The target is a DUF86 domain-containing protein from Methanosarcinales.

Target sequence: MEIDQDVIESKLDIIERNLEFLDEFEYTDSEEFLGSYRGVQAAKYSLLEITECCIDIASHIIAVKSMGRAEEYRGMFHLLGEKGVIEKDLAERLGDLAGFRNLLVHRYGDVDNAVVLEMIQSELADVVEFERAVVRFVDRGQ

Starting nanobody, numbered sequentially along the chain: QVQLVESGGGLVQVGGSLRLSCVVSGSVDDVLRVGWYRQAPGKRREMVADISSSDSANYAGSVKGRFTISRDNAKKTSYLQMNNVKPEDTGVYYCRLLAINIYWGQGTQVTVSS

Predicted complex (target, then binder):
């Protein structure tokens, strides 16, 4: 089976749109962020979309390249690291993203806004690194 | 109700070693990171080290190669091993847990004397 480039590009476009949006919060003071209900809700949704797209990309690659099974989303990134799609260090760091996705899906209204801000300010570099690795992987498999 | 309790702080001589421990009591699901922060007199609190649930560790440049963070999930404990300590390492060290909320310990004093 071949990688579906349209699927990958569609997911990357969604990630990029949300990364551009979240960039405005990179240096935001915590009091300013916490005081904006609209800002917090928009940021939560953007982070959820990013994490879902990263998982969808990982799932697609694993399935198409028959890389094995992962029972949890953390295991999906681990498989990509084991198979050389992404660096092993990056695979480990993306485990935090999978954990945060679980919080957003199952505990959405309960997640402390300070945690949301922390994820924006400290974790998005890993998403950018993931995007770059995916693009390289797809280009080489042409 | 989640509590973080630090221990192991105290007086240590320049070049010496000290091991800090942080025990988490209570139930916390989906822990993203456990970390150690410090605040020196007259300075802002700064990150020293953190470790993810996948054991990926990060260190401040000022402590890299001298300090090691680790954790024991069965004991709900994180550790900061401080080796070759310097006067600039003096401060109050706080354990931090990142999960659904941000949780902080009470802090433990580390004083490096010559």
């Amino acid at each position: 089976m071949e990688i579906d480039q349209d699927v990958i590009e569609s997911k990357l476009d969604i990630i990029e749109r949300n990364l551009e949006f979240l960039d405005e919060f990179e240096y935001t003071d915590s009091e300013e962020f916490l005081g904006s209900y609209r800002g917090v809700q928009a940021a939560k949704y953007s982070l959820l979309e990013i994490t879902e797209c990263c998982i969808d990309i990982a799932s697609h690659i694993i399935a198409v390249k028959s890389m094995g099974r992962a029972e949890e989303y953390r295991g999906m990134f681990h498989l990509l690291g084991e198979k050389g799609v992404i660096e092993k260090d990056l695979a480990e760091r993306l485990g935090d993203l999978a954990g945060f996705r679980n919080l957003l899906v199952h505990r959405y209204g309960d997640v402390d806004n300070a945690v949301v801000l922390e994820m924006i300010q400290s974790e998005l570099a890993d998403v950018v690194e993931f995007e770059r690795a995916v693009v390289r992987f797809v280009d080489r498999g042409q | 109700q989640v509590q973080l309790v630090e221990s192991g702080g105290g007086l240590v001589q320049v070049g010496g070693s000290l091991r800090l421990s942080c025990v988490v009591s209570g139930s916390v699901d989906d822990v993203l990171r456990v970390g150690w922060y410090r605040q020196a007199p007259g300075k802002r609190r700064e990150m020293v080290a953190d470790i993810s649930s996948s054991d990926s560790a990060n260190y401040a440049g000022s402590v890299k190669g001298r300090f090691t963070i680790s954790r024991d999930n069965a004991k709900k404990t994180s550790y900061l091993q401080m080796n070759n300590v310097k006067p600039e390492d003096t401060g109050v060290y706080y354990c931090r847990l990142l999960a659904i909320n941000i949780y902080w310990g009470q802090g433990t004093q580390v004083t490096v004397s010559s």

All structures and binding effects described here are predicted by computation rather than measured in a laboratory.

Problem: What happens with glutamate in place of the binder's Leu32 and glycine in place of its Arg96? Leu32, in CDR1, rests against the target's Gly99, Phe100 and Leu103, while Arg96, in CDR3, forms a salt bridge with the target's Glu118.

Solution: The variant ranks far worse, with no reliable binding pose, so the starting design remains the incumbent. A charge on a hydrophobic patch and a lost salt bridge could each be responsible.

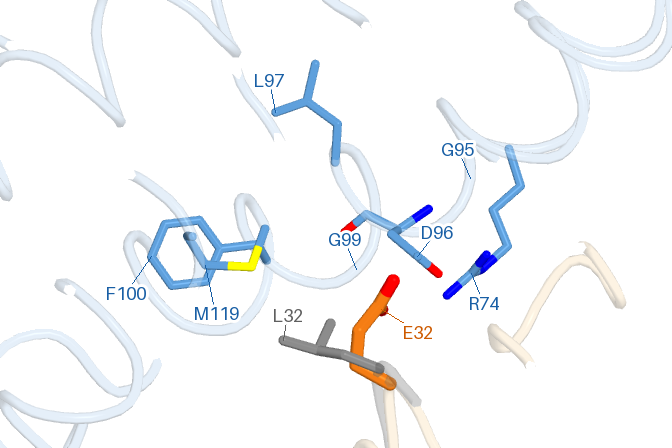
Glutamate in place of Leu32, overlaid on the earlier pose near target Gly99 and Phe100, with the old side chain gray, the new one orange and target residues blue. Here and below, any dashes link polar atoms that lie close in one sampled model; the text counts only contacts that most of the models share.

Problem: How does tryptophan fare in place of Ile100? This CDR3 residue nestles against the target's Leu103, Arg107, Asp110 and Val111, and its backbone hydrogen-bonds to that of target Asp112.

Solution: Predicted binding is about the same, and the incumbent stays. Tryptophan keeps the backbone bond and the Leu103 and Arg107 contacts but leaves Asp110 and Val111. Gains elsewhere, including a hydrogen bond from binder Asp30 to target His106, may compensate.

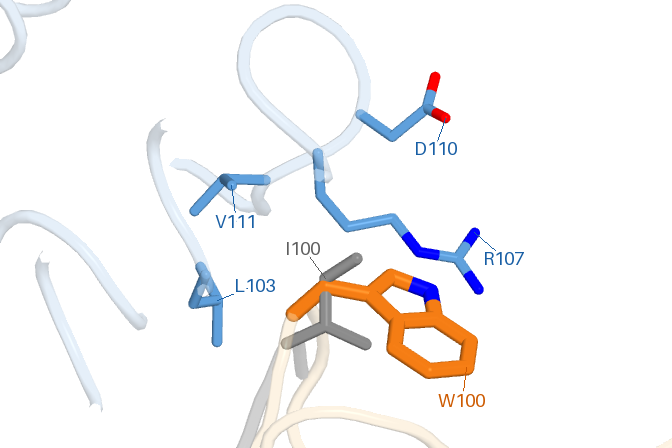
Tryptophan in place of Ile100, beside target Leu103, Arg107, Asp110 and Val111.

Problem: What about methionine in place of Ile100, at that same site around the target's Leu103 and Val111?

Solution: This variant scores below the incumbent and is dropped. The backbone bond and the contacts with target Arg107 and Asp110 survive, but those with Leu103 and Val111 do not. Isoleucine and tryptophan both reach Leu103, suggesting that this hydrophobic contact matters.

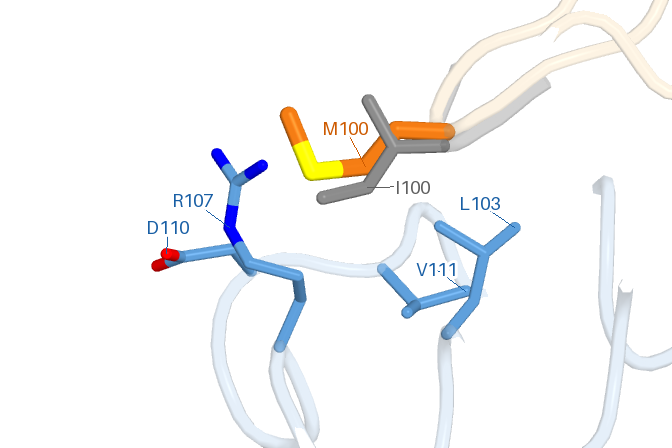
Methionine in place of Ile100, beside target Leu103, Arg107, Asp110 and Val111.

Problem: What does lysine do in place of Leu32, which covers the target's Gly99, Phe100 and Leu103?

Solution: It ranks far worse, yields no dependable pose and is discarded. Burying a charge is costly, and with glutamate also faring badly in a pair, this patch probably wants a nonpolar partner.

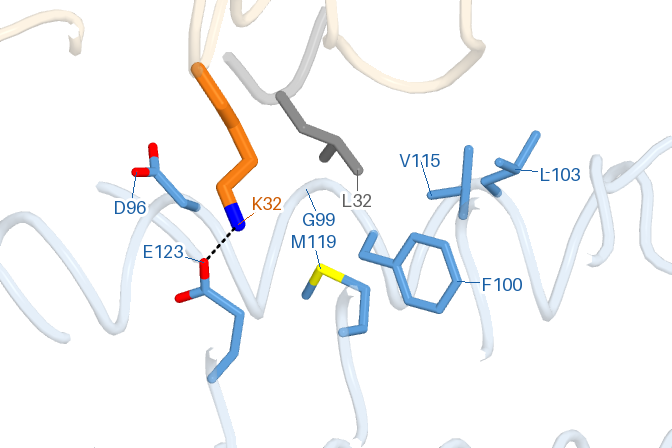
Lysine in place of Leu32, near target Gly99, Phe100 and Leu103.

Problem: What follows from glycine in place of Ser52, a CDR2 residue that only grazes the target's Asp96?

Solution: Predicted affinity holds about level, so serine stays. Glycine also just grazes that aspartate, while binder Ser53 gains a backbone hydrogen bond to it. The serine side chain seems to contribute little in this design.

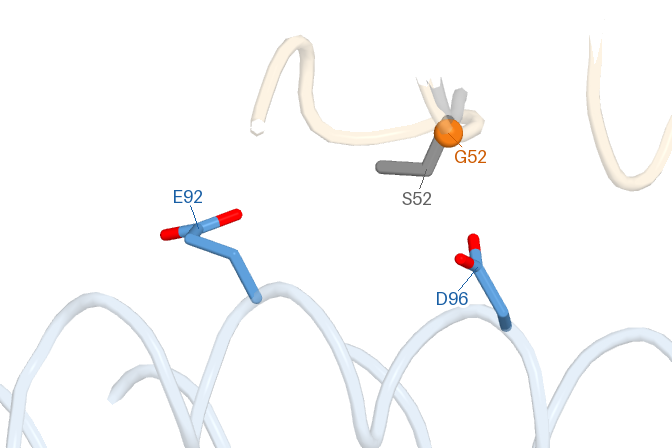
Glycine in place of Ser52, near target Glu92 and Asp96.

Problem: How does phenylalanine do in place of Ile102, which leans on the target's Ala114 from CDR3?

Solution: Predicted binding is far weaker, and isoleucine is retained. The ring touches target Ala114, Val115 and Glu118, but binder Leu98 loses its own contact with Glu118. The larger side chain may be crowding its neighbor, so extra contacts need not mean a better fit.

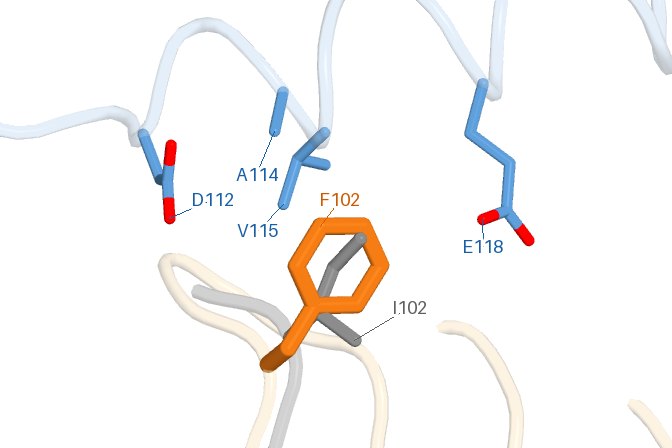
Phenylalanine in place of Ile102, beside target Ala114, Val115 and Glu118.

Problem: What about asparagine in place of Ser54 with tyrosine in place of Ile102? Ser54, in CDR2, lies against the target's Glu92 and hydrogen-bonds to its backbone, while Ile102 meets target Ala114.

Solution: The pair scores far below the incumbent, cannot be placed reliably and is dropped. The phenylalanine result makes the ring at 102 a suspect, though asparagine may share the blame.

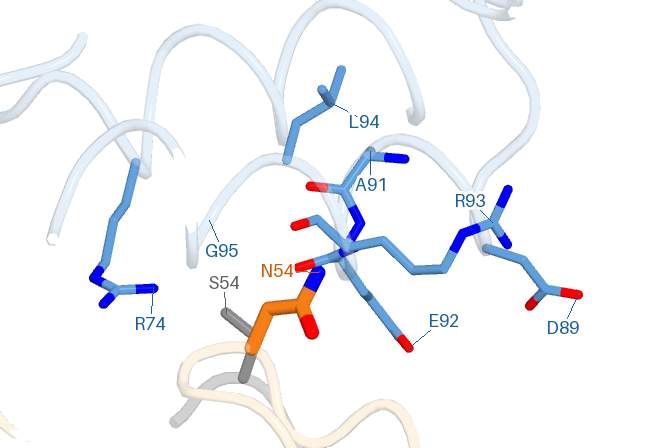
Asparagine in place of Ser54, overlaid on the earlier pose near target Arg74, Glu92 and Arg93.

Problem: What happens with phenylalanine in place of Arg96, the binder's salt-bridge partner for target Glu118?

Solution: Predicted affinity falls sharply, so arginine stays. The ring finds no lasting contact. Binder Arg33 picks up Glu118, and binder Ser54 loses hold of target Glu92. Position 96 apparently needs its positive charge, which also fits the earlier pair containing glycine.

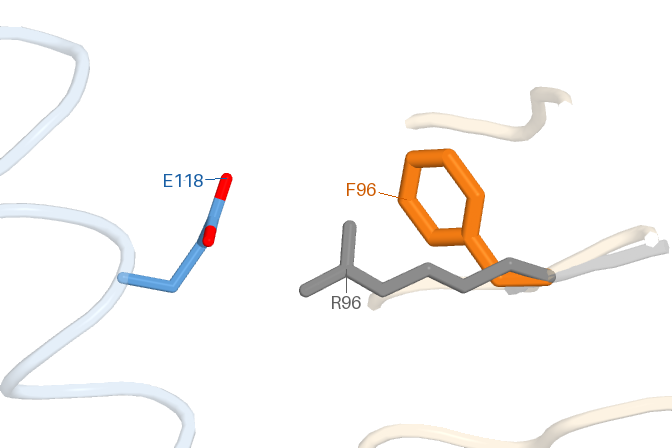
Phenylalanine in place of Arg96, near target Glu118.

Problem: How does proline fare in place of Arg33, the CDR1 residue that forms a salt bridge with the target's Glu123?

Solution: The variant ranks far worse, has no trustworthy pose and is set aside. Proline removes the charge and constrains the backbone, and either could explain the loss.

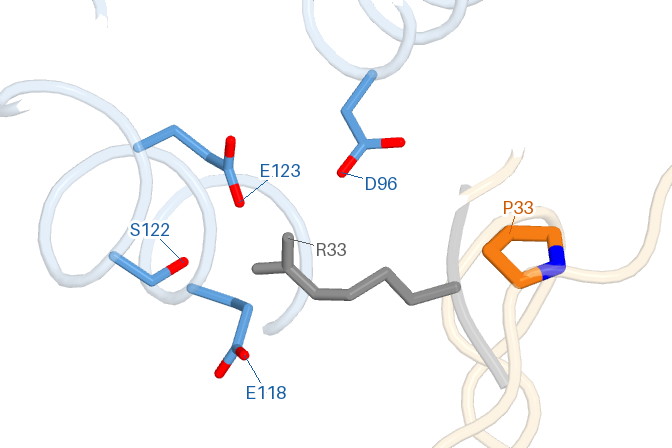
Proline in place of Arg33, overlaid on the earlier pose near target Asp96, Glu118 and Glu123.

Problem: What comes of tyrosine in place of Ser53 with glycine in place of Ser54? In CDR2, Ser53 hydrogen-bonds to the target's Arg74, and Ser54 to the backbone of target Glu92.

Solution: Predicted binding is stronger, and this variant becomes the incumbent. Tyr53 lies against Arg74, Gly54 only brushes Glu92, and binder Ser56 gains a hydrogen bond to target Asp89. Aromatic rings pair well with arginine, and glycine may let the loop settle, but neither substitution can be credited alone.

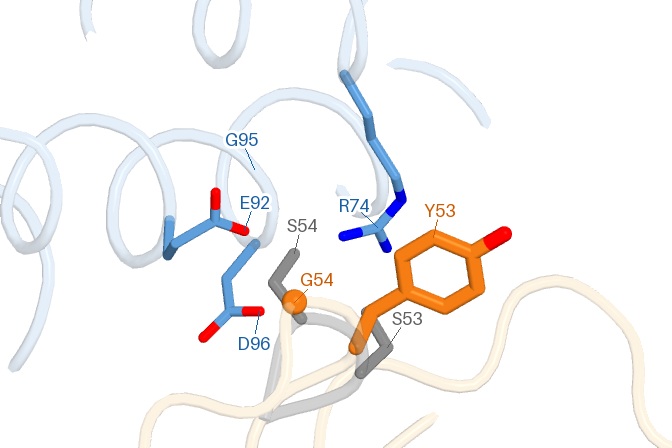
Tyrosine in place of Ser53 and glycine in place of Ser54, near target Arg74, Glu92 and Asp96.

Problem: What about glutamate in place of Leu98 with glutamine in place of Ile100? In CDR3, Leu98 rests on the target's Val115 and Glu118, and Ile100 fills the site around target Leu103 and Val111.

Solution: The pair ranks far worse, with no credible pose, and is dropped. Both substitutions make hydrophobic contacts polar, and the new glutamate may also repel Glu118. Their shares cannot be separated.

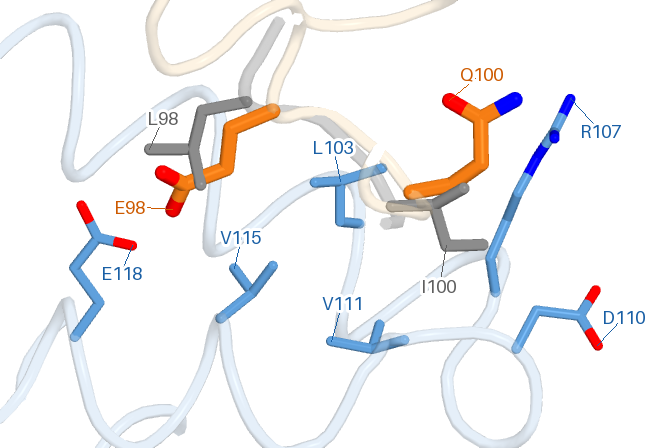
Glutamate in place of Leu98 and glutamine in place of Ile100, near target Leu103, Val111, Val115 and Glu118.

Problem: What happens with phenylalanine in place of Leu32 and aspartate in place of Ser52? Leu32 covers the target's Gly99, Phe100 and Leu103, while Ser52 skims target Glu92 and Asp96.

Solution: Predicted affinity falls steeply, leaving the incumbent unchanged. Phe32 keeps the leucine's contacts and adds target Asp96, but binder Asp52 sits close to that same negative residue. Binder Arg33 loses the salt bridge it makes with Asp96 in the incumbent, and Ser56 loses its bond to target Asp89. Repulsion is a plausible cause, although the ring's bulk may contribute.

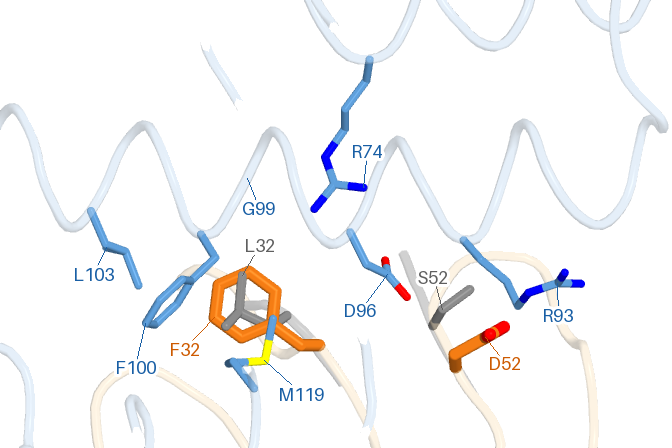
Phenylalanine in place of Leu32 and aspartate in place of Ser52, near target Asp96, Gly99, Phe100 and Leu103.

Problem: How does proline do in place of Ile100, which touches the target's Leu103, Arg107, Asp110 and Val111 and bonds to the backbone of target Asp112?

Solution: It scores far below the incumbent, gives no reliable pose and is discarded. Proline lacks a backbone NH and restricts the loop's shape, so it probably disrupts the backbone pairing that tryptophan and methionine both preserve.

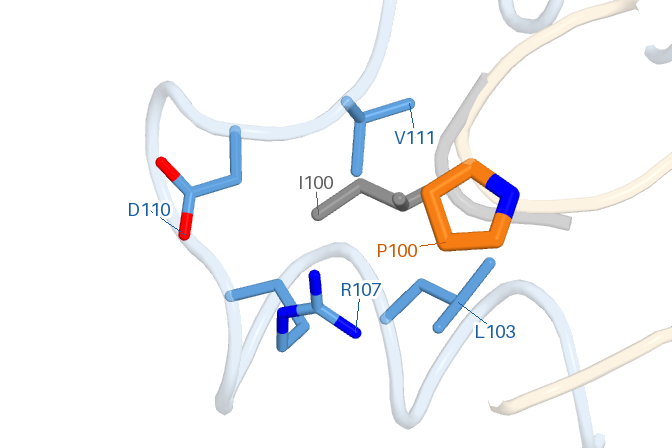
Proline in place of Ile100, near target Leu103, Arg107, Asp110 and Val111.

Problem: What does threonine do in place of Asn101, a CDR3 residue now only lightly touching the target's Asp110, Asp112 and Val115?

Solution: Predicted affinity rises, and Thr101 joins the incumbent. It sits against Asp112 and hydrogen-bonds to it. The short, branched side chain likely holds its hydroxyl in a good position for that bond.

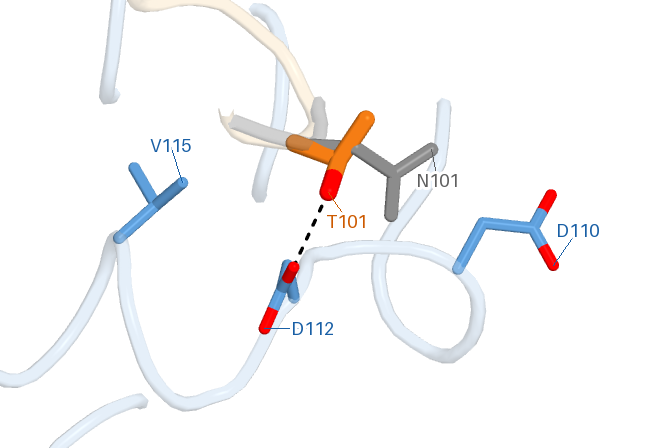
Threonine in place of Asn101, beside target Asp110, Asp112 and Val115.

Problem: What follows from glycine in place of Asp55, a CDR2 residue with no persistent target contact?

Solution: The variant ranks better and takes over as incumbent. Gly55 merely brushes target Glu92, but binder Ser52 now hydrogen-bonds to that residue's backbone. Binder Asp30 also reaches target Asn102, and Leu32 reaches target Asp96. Added flexibility, or less negative charge near an acidic surface, may let the loops seat more closely.

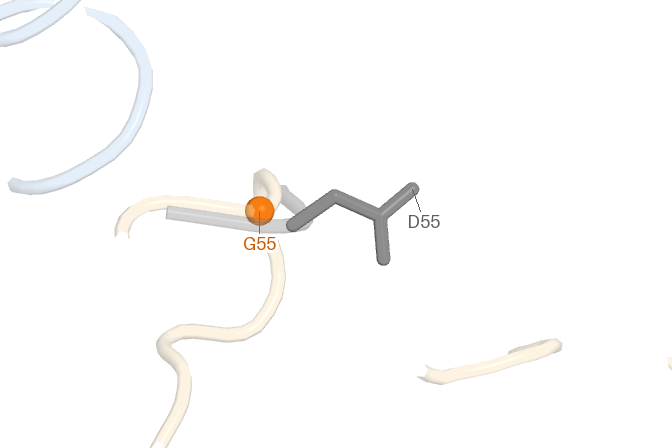
Glycine in place of Asp55, with no target residue close enough to be drawn.

Problem: How does lysine fare in place of Arg33, which now forms salt bridges with the target's Asp96 and Glu123?

Solution: Predicted binding is essentially unchanged, and arginine stays. Lysine keeps the bridge to Glu123 but not to Asp96. Given the proline result, a positive charge on an ordinary backbone seems to be enough.

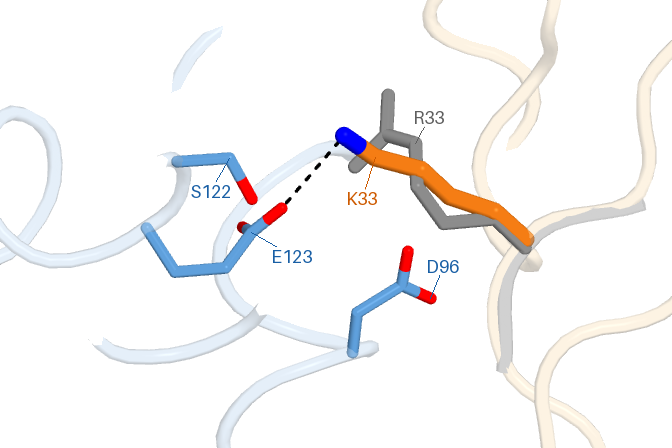
Lysine in place of Arg33, near target Asp96, Ser122 and Glu123.

Problem: What about alanine in place of Gly55, which just brushes the target's Glu92?

Solution: Predicted binding is weaker, so glycine is kept. Alanine makes no lasting contact, binder Asp30 loses target Gly99 and Asn102, and Leu32 loses target Asp96. Since alanine is also uncharged, glycine's advantage probably owes something to its small size or backbone freedom.

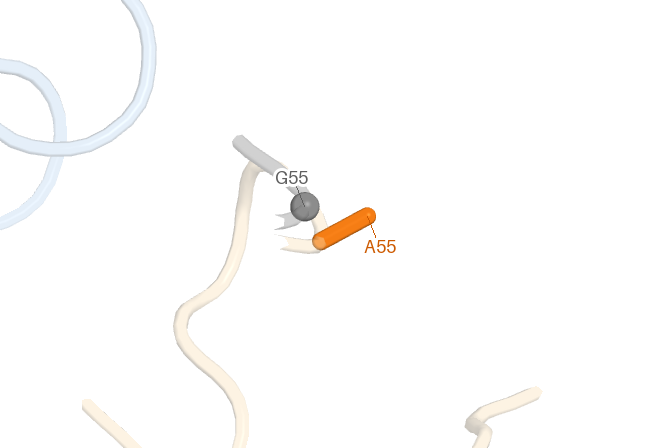
Alanine in place of Gly55, with no target residue close enough to be drawn.

The best design overall carries Tyr53, Gly54, Gly55 and Thr101. It ranks far better than the starting nanobody, and its interface is predicted with confidence.

Final sequence: QVQLVESGGGLVQVGGSLRLSCVVSGSVDDVLRVGWYRQAPGKRREMVADISYGGSANYAGSVKGRFTISRDNAKKTSYLQMNNVKPEDTGVYYCRLLAITIYWGQGTQVTVSS

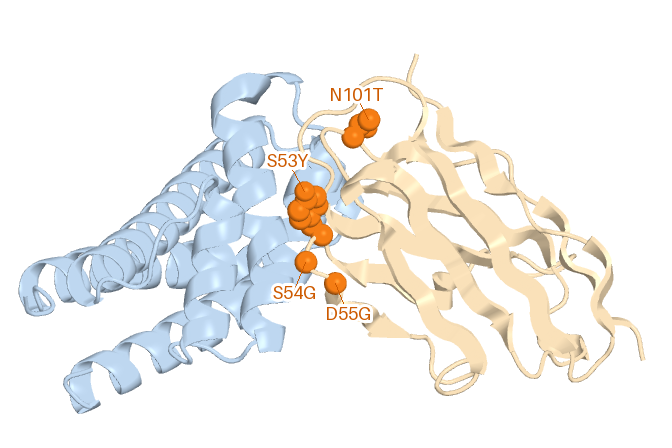
The final complex, with the target pale blue, the binder pale orange and the side chains that differ from the start as orange spheres.

Against this target, the predictions favor hydrophobic anchors of moderate size. These are binder Leu32 on target Gly99 and Phe100, Leu98 on target Val115, and Ile100 on target Leu103 and Val111, with its backbone paired to target Asp112. Tryptophan is tolerated at binder position 100, while isoleucine beats a ring at 102.

The target's acidic residues favor arginine at binder position 96 for Glu118, arginine or lysine at 33 for Glu123, and threonine at 101 for Asp112. In CDR2, the favored arrangement is Tyr53 against target Arg74, introduced together with Gly54, followed by glycine at 55, with Ser52 and Ser56 bonding to target Glu92 and Asp89.

The predictions argue against a charge at binder position 32, proline at 33 or 100, methionine at 100, phenylalanine at 96 or 102, and alanine or aspartate at 55. On the weaker evidence of paired substitutions, they also discourage acidic residues at 52 and 98, where the target is already negative.